Client: Which surface of the bacterial esterase YdiI does this nanobody cover?

The target sequence is: MLRSTETLESLFERQRGTLPDTFGARPLTLAEGRMTMELTIEPWMMAPNGFLHAATQVMLADTCAGYATLAHLPEGAKGFTTLELKSNFLGTAKQGVLHVEAVAEHLGRTTQVWSATLFDDKGRKLSLFRCSQIVLW

The starting nanobody is: DVQLVESGGGLVQAGGSLRLSCAASGFTESVTYMYWGRQAPGKGREWVSGIYVKGGHTAYASSVKGRFTISRDNAKNTLYLQMNNLKPEDTALYYCARVVNSEKGEKYWGQGTQVTVSS

Here is the predicted structure of the unmutated complex.
Amino acid sequence: MLRSTETLESLFERQRGTLPDTFGARPLTLAEGRMTMELTIEPWMMAPNGFLHAATQVMLADTCAGYATLAHLPEGAKGFTTLELKSNFLGTAKQGVLHVEAVAEHLGRTTQVWSATLFDDKGRKLSLFRCSQIVLW
Amino acid sequence: DVQLVESGGGLVQAGGSLRLSCAASGFTESVTYMYWGRQAPGKGREWVSGIYVKGGHTAYASSVKGRFTISRDNAKNTLYLQMNNLKPEDTALYYCARVVNSEKGEKYWGQGTQVTVSS
Repeated sequence: MLRSTETLESLFERQRGTLPDTFGARPLTLAEGRMTMELTIEPWMMAPNGFLHAATQVMLADTCAGYATLAHLPEGAKGFTTLELKSNFLGTAKQGVLHVEAVAEHLGRTTQVWSATLFDDKGRKLSLFRCSQIVLW
Repeated sequence: DVQLVESGGGLVQAGGSLRLSCAASGFTESVTYMYWGRQAPGKGREWVSGIYVKGGHTAYASSVKGRFTISRDNAKNTLYLQMNNLKPEDTALYYCARVVNSEKGEKYWGQGTQVTVSS
């Protein structure tokens, strides 16, 4: 269930002074069971081997899933914590905009499961992400 | 029909200013986010600046922060980009875009307006 107090603007304000803000991650859409974000690739996000650091993709996917979790917390919940996450990397990008779409797989009272897919600005799939969230009461 | 039309581009010397406008028509769905992007020859698309419709929060790419100002006219469906202290590296096709509140975050773009900054 989408929580009425969370908005794109509230999530953008929430990230101020945090890791997603430093990377320039931008909330774009929020709907029941779905959230999207973007990130502009910068040169400092490269790994030493010259490819986009895998952690950049994980950061964007984890942030998107986390904001989606906040927006879908059951009434009365105190928050959440991430139990585990996993990413499979299918491709990379060196410039342009990264796009992520998070989709709810399970919205339970005590757990939530989100999947997310990252794309480059040509729509090519770069990674698959999934995480399990523990709802705090 | 949804239409976004940019204007205000042109040739300007380094250190100069331009103001871009983006007029929108035909939108019937709520818009959540409006932004300017740019594309230089041989480069991918670059996000420049955006504004969230609710609350009016703005954000800027690090390369333009302090020099560019995004704004909108609430009554006229018009988005602006004031560009000051322009540099040759700002040369690009500038386009505006809107994101509607839909399941997949549908994006609409204009055709763009050329900005050329000479040294």

Consultant: It covers a target helix bearing Leu8, Glu9 and Phe12, and neighbouring strands bearing Arg26, Pro27, Leu28 and Glu38. The binder's CDR2 lies against the helix, CDR1 meets target Leu28, and CDR3 reaches target Glu38. All structures and binding outcomes here are computed, not measured. Numbering runs sequentially along each chain, without an antibody scheme.

Client: Do p.Val100Glu, p.Ser102Asp, p.Glu103Thr and p.Lys107Leu make the nanobody a better or worse binder?

Consultant: Neither; predicted binding stays comparable, and the start is retained. Among these CDR3 replacements, Leu107 removes a salt bridge to target Glu38, while the other positions have little or no contact before or after. The bridge may be dispensable, unless the other replacements compensate.

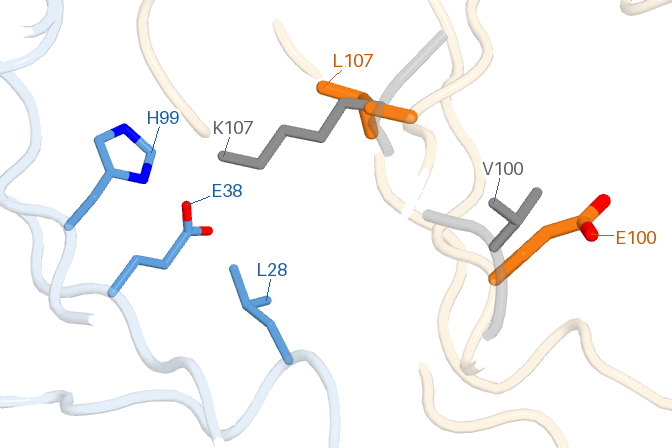
Binder p.Lys107Leu and p.Val100Glu near target Leu28, Glu38 and His99, with old side chains gray, new ones orange and target residues blue. In every panel, a dashed line is a polar contact in that particular model; the description keeps to bonds found in a majority of the models.

Client: With p.Tyr52Asn and p.Val99Ile, is the target bound more firmly?

Consultant: No, far less firmly, by prediction. In CDR2, Tyr52 rests against target Leu8, Glu9, Phe12 and Pro27, and hydrogen-bonds to that proline's backbone. The variant has no reliable placement. Losing the ring is the likelier cause, since binder Val99 only grazes the target.

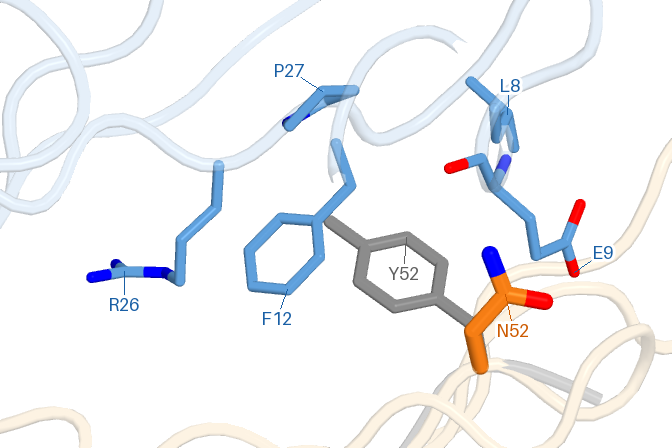
Binder p.Tyr52Asn, overlaid on the earlier pose, near target Leu8, Phe12 and Pro27.

Client: Are p.Tyr33Val, p.Tyr52Met, p.His57Asn and p.Lys107Tyr favourable?

Consultant: No, they are predicted to be very unfavourable, and no convincing complex emerges. Besides Tyr52 and the salt bridge, the binder gives up Tyr33 against target Leu28 and His57 against target Glu9 and Phe12. With four contacting residues changed, none can be singled out.

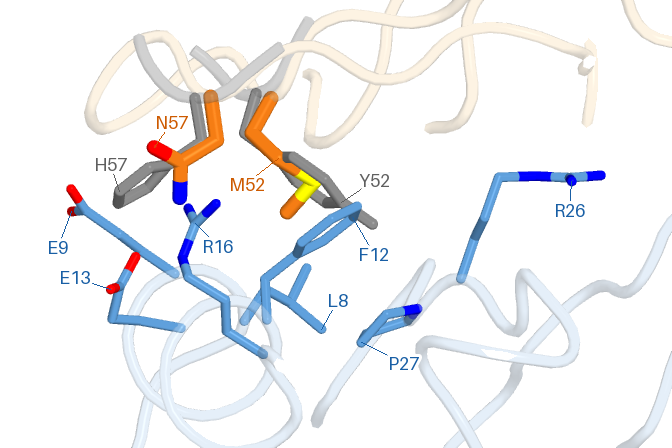
Binder p.Tyr52Met and p.His57Asn near target Glu9, Phe12 and Pro27.

Client: Does binding survive p.Tyr52Trp and p.Ser102Gly intact?

Consultant: No, it is expected to weaken, and the binder's position becomes uncertain. Tryptophan is aromatic, but bulkier than tyrosine and without its hydroxyl, so it may fit poorly beside target Pro27. Binder Ser102 has no lasting contact, though glycine could loosen CDR3.

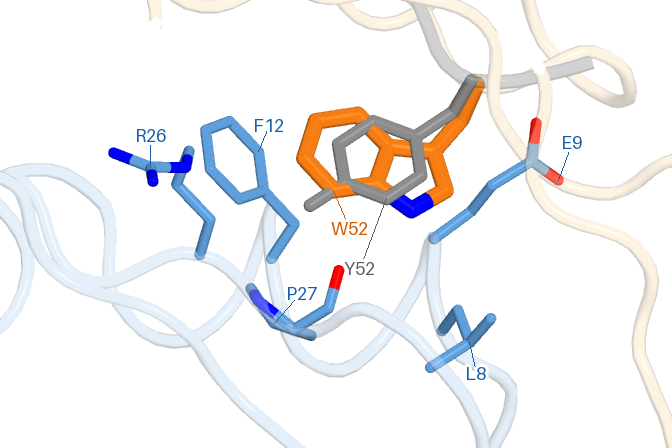
Binder p.Tyr52Trp near target Leu8, Phe12 and Pro27.

Client: Is the binder better or worse with p.Tyr33Ser, p.Tyr52Leu, p.Val99Phe and p.Ser102Arg?

Consultant: Far worse in the prediction, with no dependable binding geometry. Serine is probably too small to cover target Leu28 as Tyr33 does, and leucine offers neither the flat ring nor the hydroxyl of Tyr52. The two bulkier CDR3 residues may also contribute.

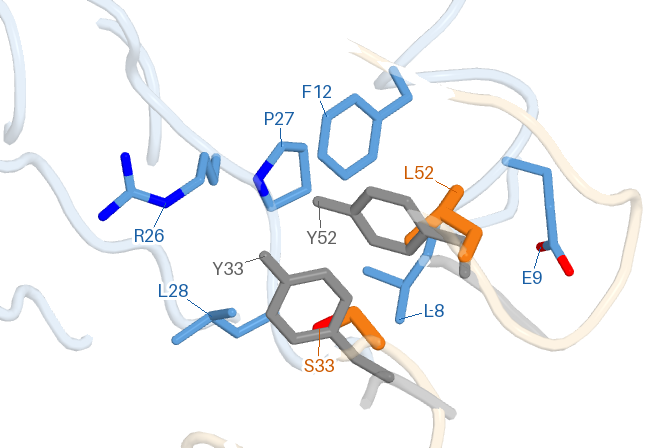
Binder p.Tyr52Leu and p.Tyr33Ser near target Phe12, Pro27 and Leu28.

Client: Do p.Lys54Pro and p.Asn101Met give a firmer hold?

Consultant: No, the computed hold is much weaker, without a settled pose. Binder Lys54 lies against target Glu9 and hydrogen-bonds to it through the backbone. Proline lacks an amide hydrogen and restricts loop shape, which could spoil that arrangement. Binder Asn101 only brushes target Leu30.

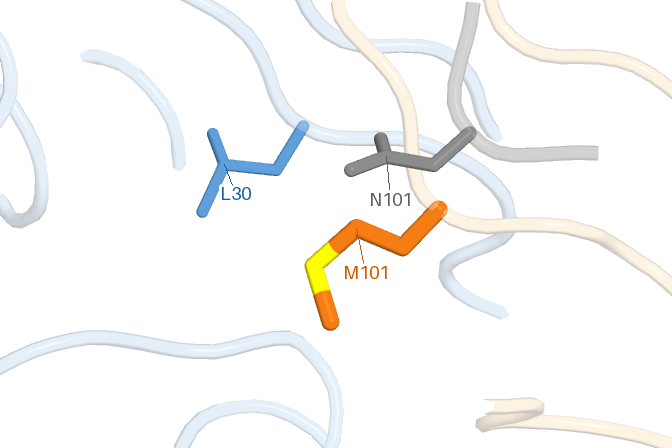
Binder p.Asn101Met near target Leu30.

Client: Is pairing p.Tyr33Asp with p.Glu103Asp a favourable change?

Consultant: No, it is modelled as strongly unfavourable, leaving no trustworthy pose. Binder Tyr33 in CDR1 covers target Leu28, and a short, charged aspartate is a poor partner for leucine. That probably matters more than shortening binder Glu103, which hardly reaches target Arg34.

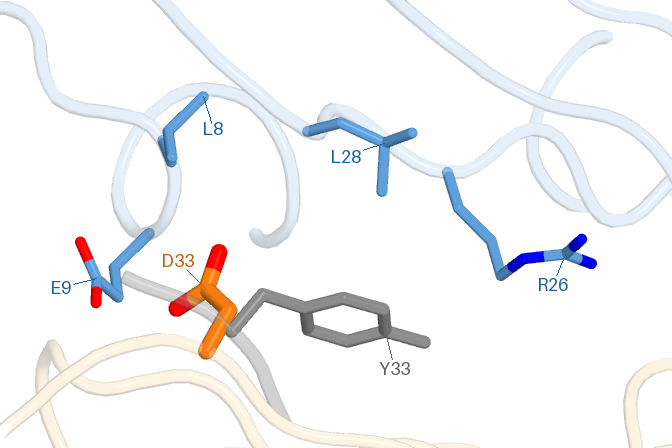
Binder p.Tyr33Asp, overlaid on the earlier pose, near target Leu8, Arg26 and Leu28.

Client: Does binding withstand p.His57Leu and p.Lys107Arg?

Consultant: Yes, and it is predicted to improve, making this the best design so far. Leu57 keeps histidine's contacts with target Glu9 and Phe12 and adds target Glu13, plausibly because leucine suits the ring and the glutamates' hydrocarbon stems. Arg107 preserves the bridge to target Glu38. Binder Gly55 gains a backbone hydrogen bond to target Glu9, while binder Thr32 eases off target Leu8. Both replacements carry forward, their separate effects unknown.

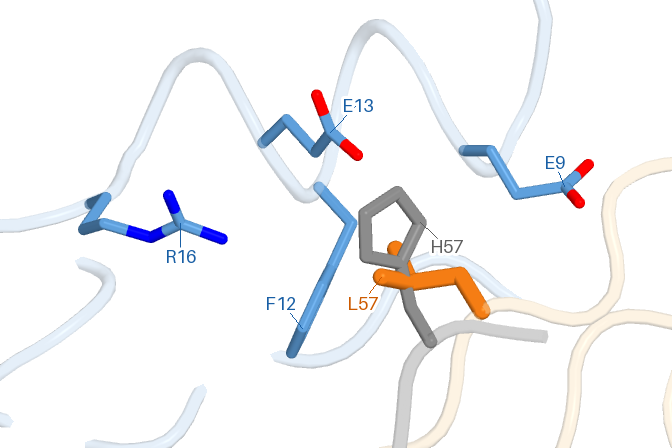
Binder p.His57Leu near target Glu9, Phe12, Glu13 and Arg16.

Client: Does adding p.Thr32Ser, p.Lys54Asp, p.Gly55Lys and p.Lys104Pro make that binder better or worse?

Consultant: Better, by prediction, so all four join the best design so far. The backbones of binder Asp54 and Leu57 now hydrogen-bond to target Glu9, and Lys55 keeps glycine's bond while adding packing there. This closer grip may outweigh the repulsion between Asp54 and that glutamate. Ser32 remains peripheral, and Pro104 retains a backbone bond to target Arg34.

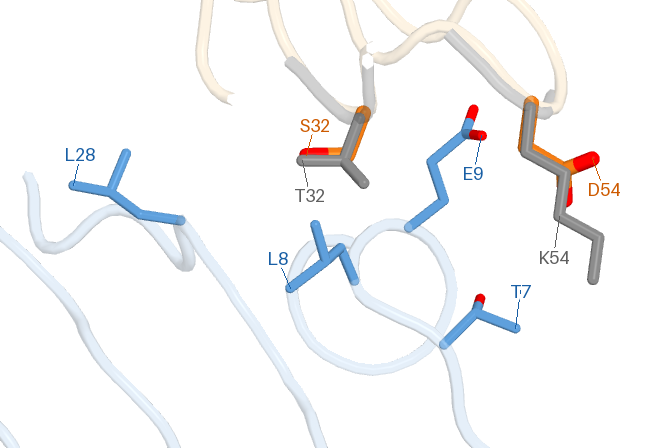
Binder p.Thr32Ser and p.Lys54Asp near target Leu8, Glu9 and Leu28.

Client: Do p.Tyr52Ser and p.Val99Lys hold the target more firmly than the best design so far?

Consultant: No, far less firmly in the model, which cannot place the binder with confidence. Serine presumably cannot span target Leu8, Phe12 and Pro27 as tyrosine does. Lys99 also introduces charge where valine skims target Leu28 and Thr29.

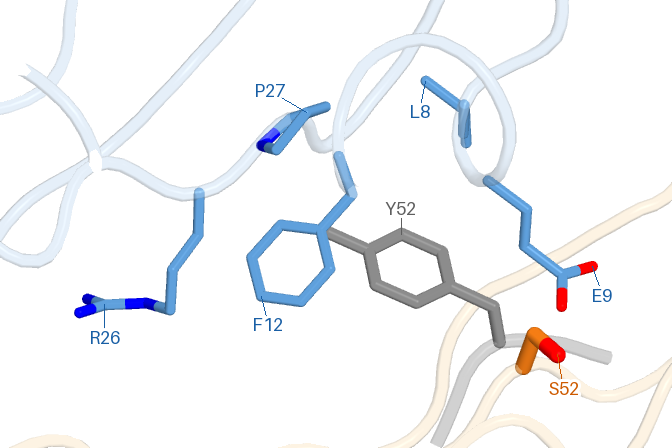
Binder p.Tyr52Ser, overlaid on the earlier pose, near target Leu8, Phe12 and Pro27.

Client: Do p.Asp54Lys, p.Lys55Gly, p.Leu57Asn and p.Pro104Glu favour binding?

Consultant: No, the predicted effect is very unfavourable. Lys54 removes the charge conflict with target Glu9 and still bonds to it, but binder positions 55 to 57 lose their backbone bonds there. Asn57 packs against target Phe12 alone. Backbone bonds from binder positions 44, 47 and 104 to target Gln95, Thr40 and Arg34, respectively, also disappear, suggesting a wider loosening.

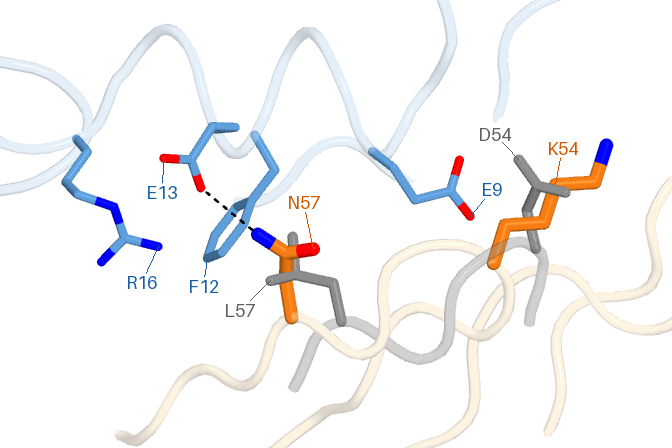
Binder p.Leu57Asn and p.Asp54Lys near target Glu9, Phe12 and Glu13.

Client: Is binding intact after p.Tyr52Val, p.Asp54Asn, p.Glu103Pro and p.Gly105Trp?

Consultant: No, computed binding weakens sharply, and the pose is unresolved. Valine probably lacks the reach for Tyr52's packing, and its side chain cannot hydrogen-bond to target Pro27. Proline and tryptophan could also distort CDR3 where it passes target Arg34.

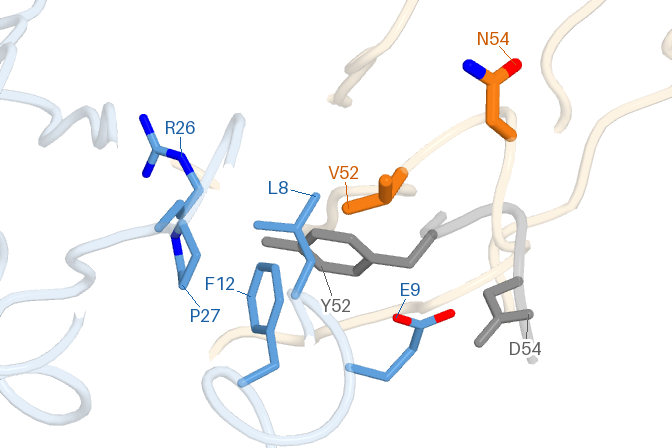
Binder p.Tyr52Val and p.Asp54Asn near target Glu9, Phe12 and Pro27.

Client: Do p.Ser32Asn, p.Tyr33Phe, p.Tyr52Phe and p.Gly56Asn yield a better or worse binder?

Consultant: A far worse one is predicted, with no clear docking arrangement. Both rings remain but lose their hydroxyls, which may cost the bond to target Pro27. However, binder Gly56 bonds to target Glu9 through its backbone, and asparagine might disturb that turn, so the hydroxyl's importance remains an inference.

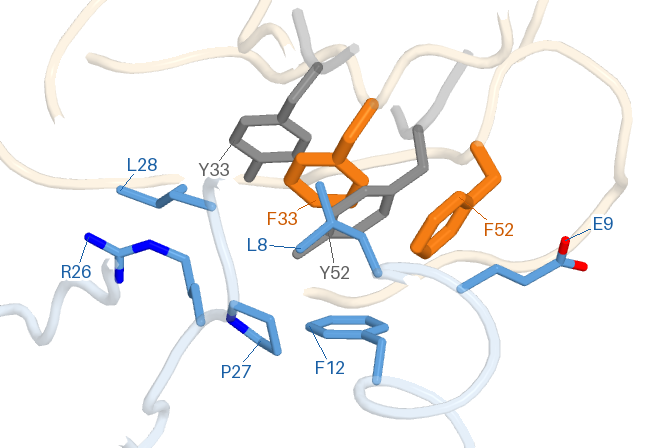
Binder p.Tyr52Phe and p.Tyr33Phe near target Phe12, Pro27 and Leu28.

Client: Is the target held more firmly with p.Asp54Lys, p.Lys55Gly, p.Leu57Tyr and p.Arg107Lys?

Consultant: No, much less firmly, as modelled. Tyr57 covers the same helix residues as leucine, and Lys107 keeps the salt bridge. Yet binder positions 55 to 57 again lose their backbone bonds to target Glu9, as do framework Gly44 and Trp47 to target Gln95 and Thr40. Packing alone seems insufficient.

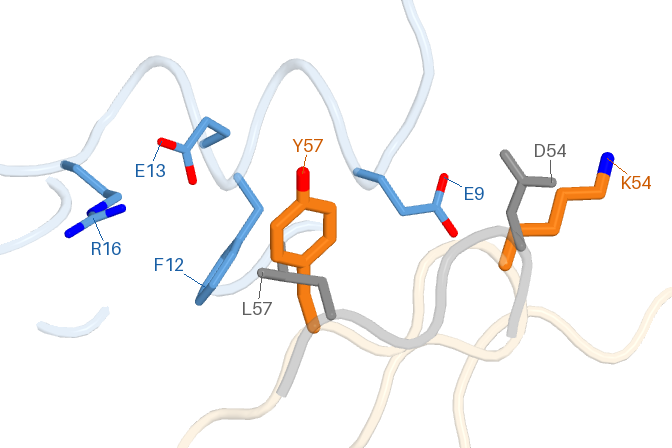
Binder p.Leu57Tyr and p.Asp54Lys near target Glu9, Phe12 and Glu13.

Client: Are p.Leu57Phe and p.Gly105Leu favourable together?

Consultant: No, they are expected to be highly unfavourable. Phenylalanine might crowd the target helix where Leu57 fits, or leucine might strain CDR3 where Gly105 lightly touches target Arg34. Without a credible pose, the contacts cannot settle which.

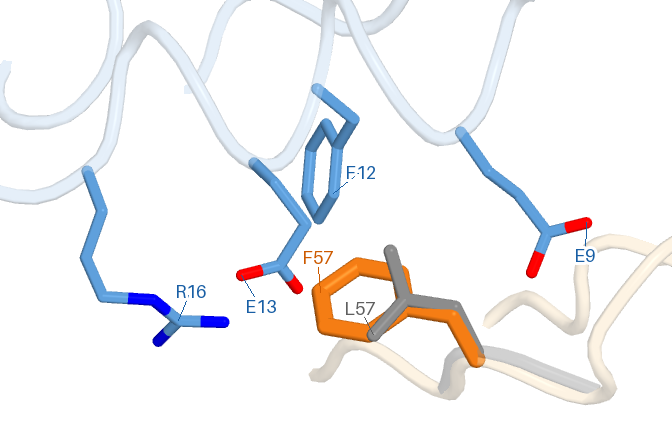
Binder p.Leu57Phe, overlaid on the earlier pose, near target Glu9, Phe12 and Glu13.

Client: Does binding survive p.Ser32Arg, p.Tyr33Asp, p.Tyr52Asn and p.Val100Ile intact?

Consultant: No, predicted binding falls steeply, with no well-defined complex. Short polar residues replace both tyrosines, probably sacrificing the packing across target Leu8, Phe12, Pro27 and Leu28. Binder Ser32 and Val100 make only glancing contacts, though their replacements could add to the loss.

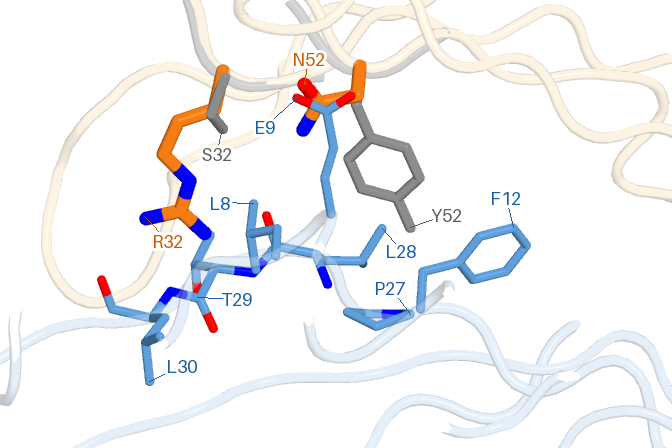
Binder p.Tyr52Asn and p.Ser32Arg, overlaid on the earlier pose, near target Leu8, Phe12, Pro27 and Leu28.

Client: Which design is best overall?

Consultant: The variant combining p.Thr32Ser, p.Lys54Asp, p.Gly55Lys, p.His57Leu, p.Lys104Pro and p.Lys107Arg. Its predicted binding is far better than the start's, with moderate confidence in the interface.

Its sequence is: DVQLVESGGGLVQAGGSLRLSCAASGFTESVSYMYWGRQAPGKGREWVSGIYVDKGLTAYASSVKGRFTISRDNAKNTLYLQMNNLKPEDTALYYCARVVNSEPGERYWGQGTQVTVSS

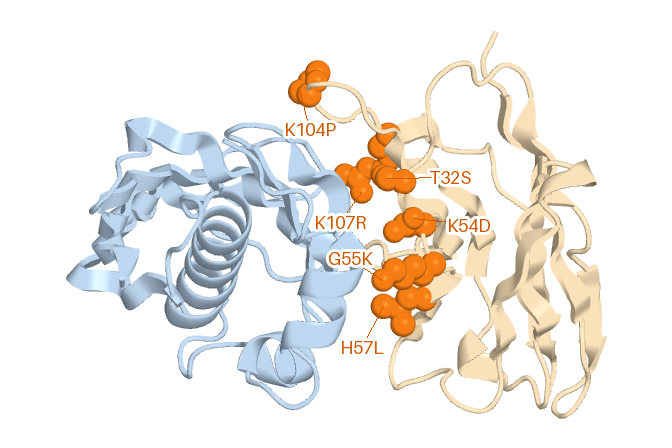
The final complex, with the target pale blue, the binder pale orange and side chains that differ from the start as orange spheres.

Client: What does this target want from a binder?

Consultant: The predictions favour Tyr52 against target Leu8, Glu9, Phe12 and Pro27, and Tyr33 over target Leu28. Every variant replacing either fares worse, though always alongside other replacements.

They also favour a CDR2 backbone that grips target Glu9 through positions 54 to 57, here Asp54, Lys55, Gly56 and Leu57, with that medium-sized hydrophobic leucine along the helix. Framework Trp47 adds packing against target Arg26, and Arg107 pairs with target Glu38, although that bridge may be optional.

They argue against combinations that shrink or charge the tyrosines, put proline at binder position 54, or exchange Leu57 for asparagine or an aromatic residue. Preserving the backbone bonds to target Glu9 appears to matter more than matching its charge at binder position 54.